Engineer: The target is a bacterial Rieske domain-containing protein: MFRRLFDRNKTEGPAILGTEPQATVGLRVTYVQCANVRDLHPGEIKPVRVRGGHELALAVINGRVHAFEAYCPHQAWPLKWSEAENGADGTPNLICGLHGWRFCLDTGVTIDPPSMGDLAVYPTRVTDGVVYVGLPGVM

The starting nanobody, numbered sequentially, is: QVQLQESGGGLVQAGGSLRLSCKASGITSRIYSMTWYRQAPGKERELVALITSRGKTGTVDSVKGRFTISRDNVQNTVYLEMNNLKPEDTAVYYCNAALRGTTDDYWGQGTQVTVSS

This is the structural model for those sequences.
Amino acid sequence: MFRRLFDRNKTEGPAILGTEPQATVGLRVTYVQCANVRDLHPGEIKPVRVRGGHELALAVINGRVHAFEAYCPHQAWPLKWSEAENGADGTPNLICGLHGWRFCLDTGVTIDPPSMGDLAVYPTRVTDGVVYVGLPGVM
Amino acid sequence: QVQLQESGGGLVQAGGSLRLSCKASGITSRIYSMTWYRQAPGKERELVALITSRGKTGTVDSVKGRFTISRDNVQNTVYLEMNNLKPEDTAVYYCNAALRGTTDDYWGQGTQVTVSS
């Protein structure tokens, strides 16, 4: 006779977590609010604006929020039309919509084609459904 | 080499519709994206819509909901369906093809769209 009951009627959506890119390890950052998790849709890159009019973009990959510059470093192309996905090795990638340049969102490095231009990436935290982005350079 | 031929421009009354076409020929397998730009008299050229070889599409906010970009891979042709046209949509519309993994772009000669009130 089993007395233990589990409430299987409750459903909770998958947790959405922040990320700490390898490129940001050891950087001093100040976290600022930039979005609500409910406004982040799968397969969509969301532009956001933070202090001083600085534009960033957010994407969710495998339940984690990735933050990066809103514009591609080589021609300032809007990255909101990019695609965000896992690369073949499981690392988070961003593919610019213009010439198909691929960036690693963990390092900011251009993977394909190899180049000197890097994409700035930022750490994120999620607390109570709110997304915070870590910005270097205190006010 | 890639060559682009735009067509479908013309004069239309406000509220009307046009469909622009951009046919690509030459070495089209290297194209990553095709993009529509427009330039009105006295203004800088501006982005309107994009479609990638992966099927991603986008439009700028000023035309969102009114313009739709699509592609026919068999004919190597990209379309811009323009609905509910406004006088501020008056411009020369240019097609652009961007080659994968490069900085190389190819441009058409443009097609005039004129929207009268």

All structures and outcomes here are computed, and none comes from measurement.

What does L50N+N96L+G101N do? In the binder, CDR2's L50 rests against target W77, while in CDR3, N96 has no steady contact and G101 hydrogen-bonds with target H99, backbone to backbone.

Analyst: Predicted binding is improved, and this becomes the parent sequence. N50 reaches both W77 and W81, and L96 grazes target L98. N101 keeps the backbone bond, adds a hydrogen bond to target D112 and lies against P113. The wider reach probably helps, though no single replacement can be credited.

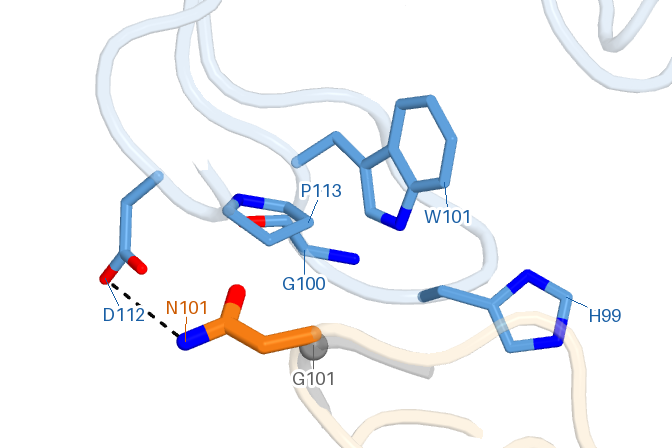
G101N near target H99, D112 and P113, with the old side chain gray, the new one orange and target residues blue. Only one of the repeated predictions is pictured each time, with dashes for its possible hydrogen bonds; the text follows the consensus of the predictions, so the two can differ.

Engineer: And S33K+N50L+L99A? CDR1's S33 hydrogen-bonds to the target backbone at G97 and L98, N50 meets W77 and W81, and CDR3's L99 brushes H99.

Analyst: It scores far below the parent sequence, with no reliable binding position. The starting design accommodates L50, so suspicion falls mainly on lysine, which may be too long for serine's place against the backbone.

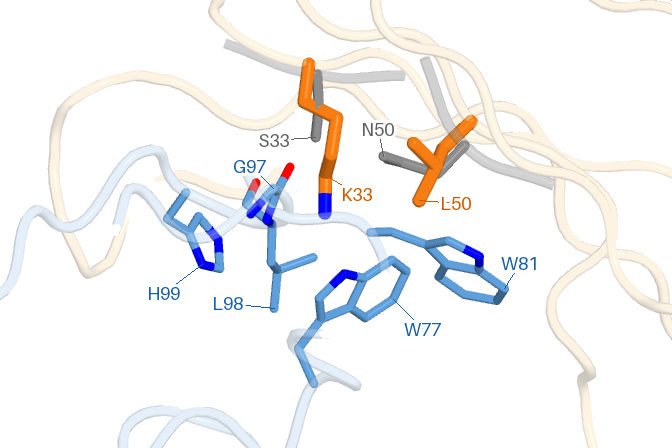
S33K and N50L near target W77, W81, G97 and L98.

Engineer: What about N50L+N101F+T103I? N50 contacts the tryptophan pair, N101 bonds to H99 and D112, and CDR3's T103 lies against target H74 and W101.

Analyst: The modelled interface deteriorates. L50 loses W81, while I103 meets target Q75 and W101. F101 keeps the backbone bond and touches G100, W101 and P113, but cannot hydrogen-bond to D112. The added hydrophobic contact apparently does not make up for the losses.

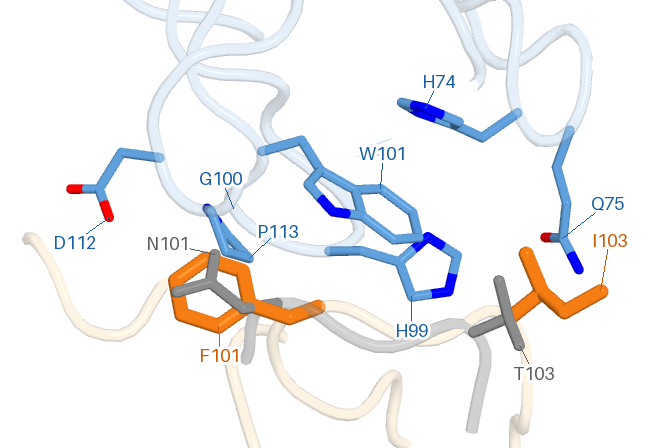
N101F and T103I near target Q75, W101, D112 and P113.

Engineer: How does S29F+G58N+N101G fare? CDR1's S29 has no steady partner, CDR2's G58 skims W81, and N101 engages H99, D112 and P113.

Analyst: Predicted binding is greatly reduced, and no trustworthy arrangement emerges. Glycine cannot supply the side-chain bond to D112, but the starting design docks with G101, so the other replacements may contribute.

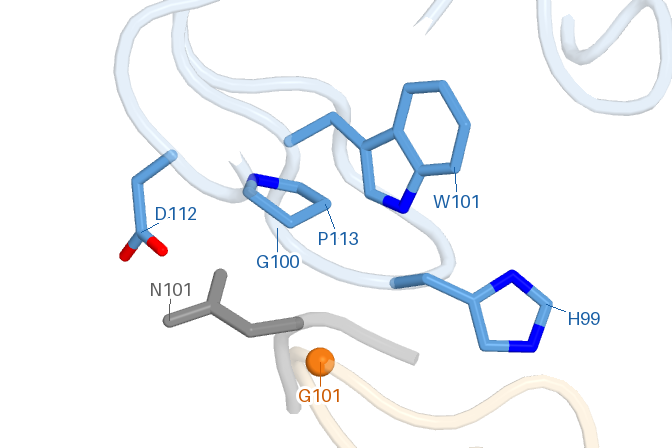
N101G near target H99, D112 and P113.

Engineer: Take N50I+L99Y+D105N. N50 sits against W77 and W81, L99 hardly reaches H99, and CDR3's D105 hydrogen-bonds to H99.

Analyst: Predicted binding is essentially unchanged, and the parent sequence stays. I50 contacts both tryptophans and G97, Y99 remains peripheral, and N105 bonds to Q75 and H99. This suggests that position 50 need not be polar, nor 105 charged.

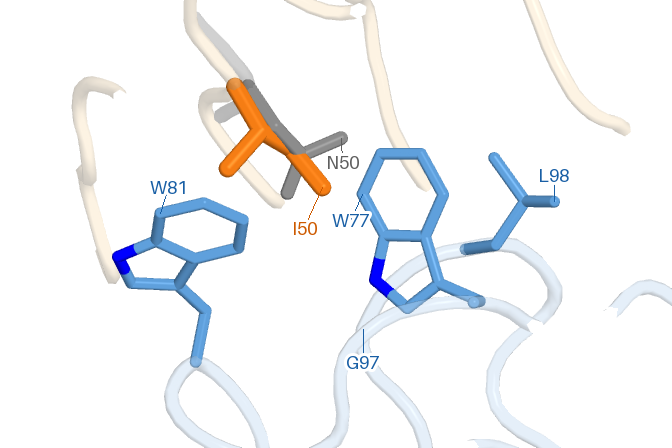
N50I near target W77, W81 and G97.

Engineer: What happens with G58S+L99F+R100K? G58 only skims W81, as L99 and R100 do H99.

Analyst: This design is superior by the score and becomes the parent sequence. S58 settles against W81, K100 forms a salt bridge with D112, and F99 stays marginal. The new contact and charge pair plausibly outweigh the losses elsewhere, which include binder V60's contact with W81.

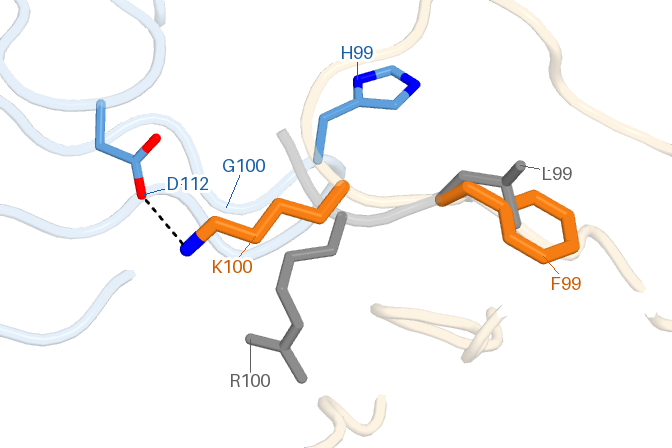
R100K and L99F near target H99, G100 and D112.

Engineer: And S33N+T52N+F99L? S33 bonds to the backbone of G97 and L98, CDR2's T52 rests on G97, and F99 grazes H99.

Analyst: The modelled interface deteriorates sharply. N33 keeps the bond to G97 but loses that to L98, N52 leaves G97 and just reaches target E83, and L99 stays peripheral. The K100 salt bridge also disappears. Larger side chains at 33 and 52 may fit poorly against this loop.

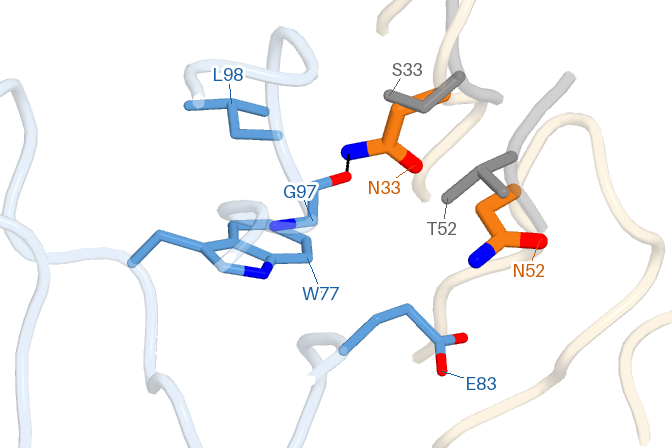
S33N and T52N near target E83, G97 and L98.

Engineer: What of R54L+L96V+A98G? CDR2's R54 forms salt bridges with target E83 and E85 and touches I95, though target R102 is close. Binder L96 brushes target L98, and CDR3's A98 rests against it.

Analyst: It scores far below the parent sequence. L54 hardly meets E83, V96 has no steady contact, and G98 only skims L98 and H99. Leaving the glutamates without arginine's charge is a likely cost, perhaps compounded by looser packing around L98.

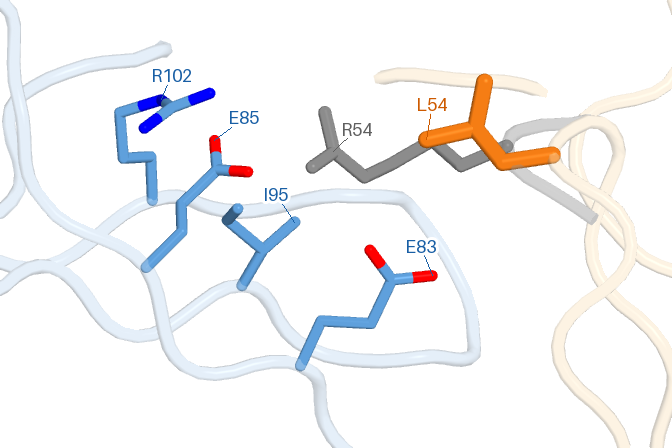
R54L near target E83, E85, I95 and R102.

Engineer: Consider S33A+R54E+K100R. S33 bonds to the target backbone, R54 pairs with the glutamates, and K100 with D112.

Analyst: Predicted binding is much reduced. A33 still touches L98 but lacks the hydroxyl for those bonds. E54 makes no steady contact, presumably repelled by the glutamates. R100 keeps the salt bridge and bonds to the backbone of target G100, making it the least likely cause.

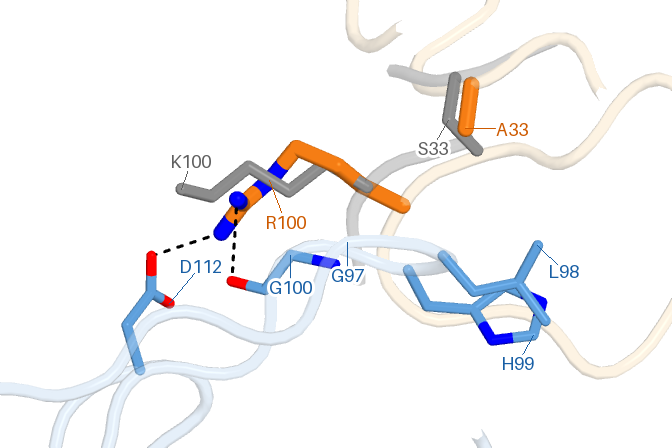
K100R and S33A near target G97, L98, G100 and D112.

Engineer: How about Y32R+N101T+T102R? CDR1's Y32 lies along target G97 through G100. In the current parent sequence, N101 only lightly touches H99, D112 and P113, and T102 grazes H74 and H99.

Analyst: The design is far inferior by the score. R32 retains only H99, T101 has no steady contact, and R102 stays marginal. A flexible, charged chain probably covers this loop less well than a flat ring.

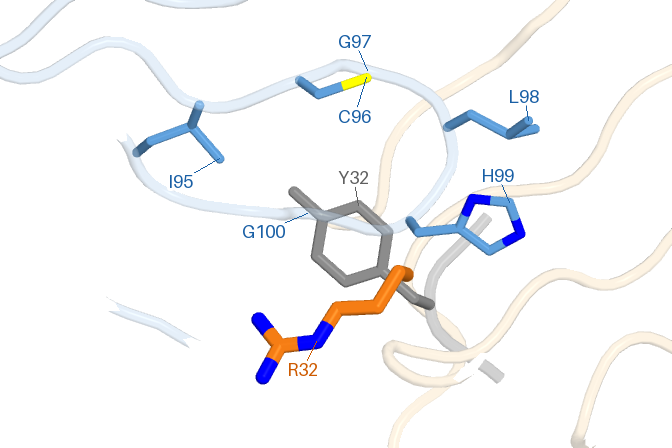
Y32R near target G97, L98, H99 and G100.

Engineer: What comes of S33F+S58H+F99N? S33 bonds to the G97 and L98 backbone, S58 contacts W81, and F99 brushes H99.

Analyst: It scores far below the parent sequence, and its placement is uncertain. Phenylalanine at 33 removes the hydroxyl and may crowd the loop, although the other replacements cannot be cleared.

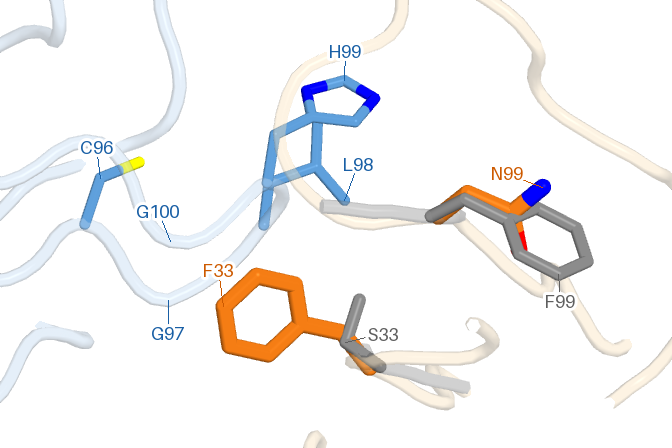
S33F and F99N near target G97, L98 and H99.

Engineer: And Y32R+N50Y+T102I? Y32 covers G97 through G100, N50 meets both tryptophans and here also bonds to G97's backbone, and T102 skims H74 and H99.

Analyst: Predicted binding is greatly reduced, with no dependable model of the complex. Losing the ring at 32 may again matter, and tyrosine may be too bulky beside the tryptophans.

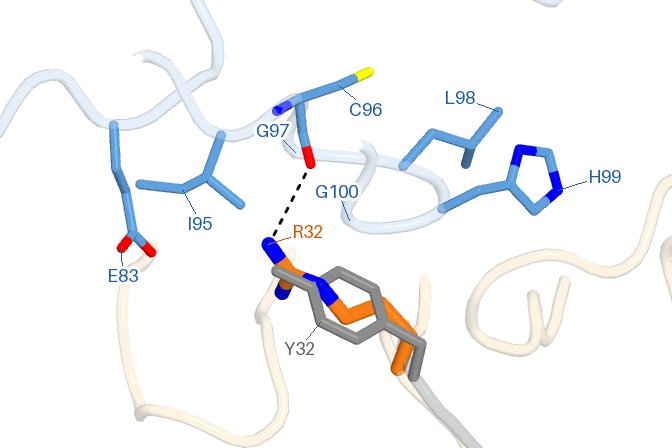
Y32R near target G97, L98, H99 and G100.

Engineer: What about Y32F+S53N+T103G? Y32 spans G97 through G100, CDR2's S53 has no steady partner, and T103 now just grazes H74 and Q75.

Analyst: The modelled interface improves, giving a new parent sequence. F32 covers the same residues, so tyrosine's hydroxyl seems dispensable. N53 has no steady contact, and G103 stays peripheral. Binder N101 gains a backbone hydrogen bond to target W101, perhaps because glycine lets CDR3 settle, but the contacts do not fully explain the gain.

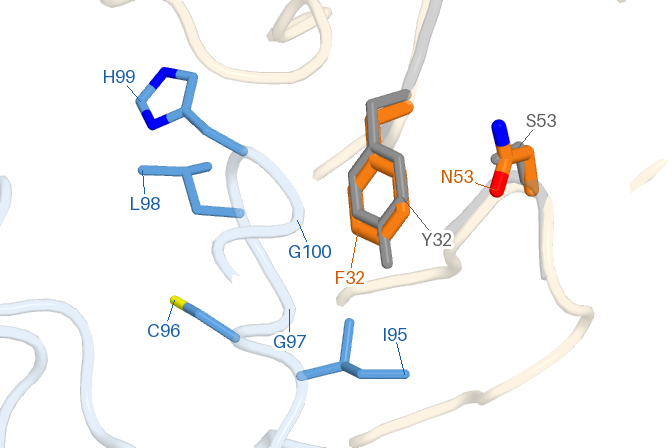
Y32F and S53N near target G97, L98, H99 and G100.

Engineer: How does S33Y+N50D+T52S fare? All three original residues meet target G97, with S33 also holding L98 and N50 the tryptophans.

Analyst: It is far inferior by the score and yields no credible docking. Tyrosine may overfill position 33, while aspartate brings a charge beside aromatic rings and cannot donate a side-chain hydrogen bond.

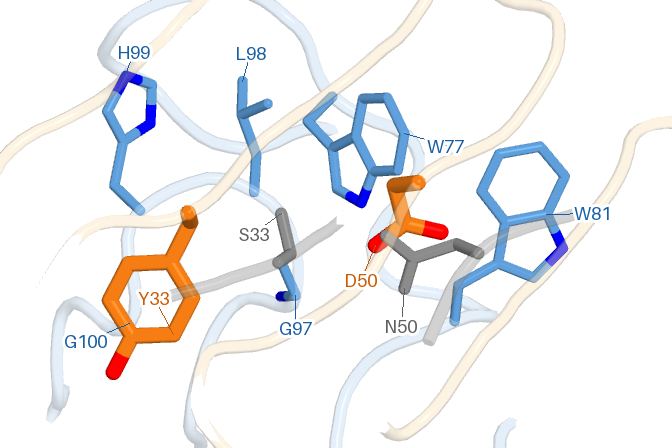
S33Y and N50D near target W77, W81, G97 and L98.

Engineer: And T35Q+T59Y+G103R? CDR1's T35 rests against W77, CDR2's T59 brushes W81, and G103 skims H74, Q75 and H99.

Analyst: The modelled interface deteriorates markedly. Q35 only grazes W77 and L98, while Y59 and R103 remain marginal. Binder S33 loses its bond to G97 and its packing against L98, suggesting that the longer glutamine may unseat its neighbour.

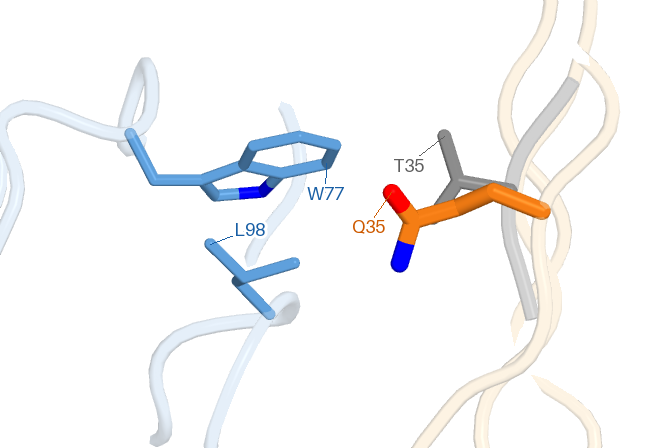
T35Q near target W77 and L98.

Engineer: Which design is best overall?

Analyst: The one combining L50N+N96L+G101N, G58S+L99F+R100K and Y32F+S53N+T103G. It scores far above the start, with a confidently predicted interface: QVQLQESGGGLVQAGGSLRLSCKASGITSRIFSMTWYRQAPGKERELVANITNRGKTSTVDSVKGRFTISRDNVQNTVYLEMNNLKPEDTAVYYCLAAFKNTGDDYWGQGTQVTVSS

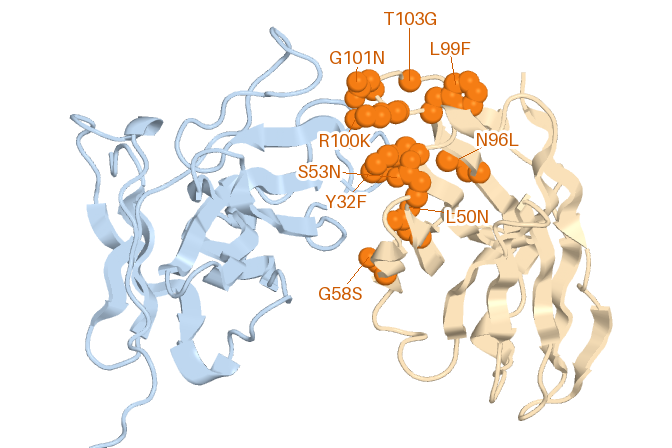
The final complex, with the target pale blue, the binder pale orange and side chains that differ from the start as orange spheres.

Engineer: What does this target want from a binder?

Analyst: Against the target's G97 to G100 loop, the predictions favor an aromatic ring at binder position 32, serine at 33 to bond with the backbone, and compact T52 and A98. Target W77 and W81 suit modest, uncharged side chains: T35, framework L47, asparagine or isoleucine at 50, and S58.

Around these, the models favor complementary charges, with R54 facing E83 and E85, K100 facing D112, and framework D61 facing target K80. Polar N101 and D105 add hydrogen bonds at D112 and H99.

They argue against replacing S33, putting arginine at 32, removing the positive charge at 54, or adding bulk at 35 and 52. Because the replacements come in groups, each of these preferences remains an inference.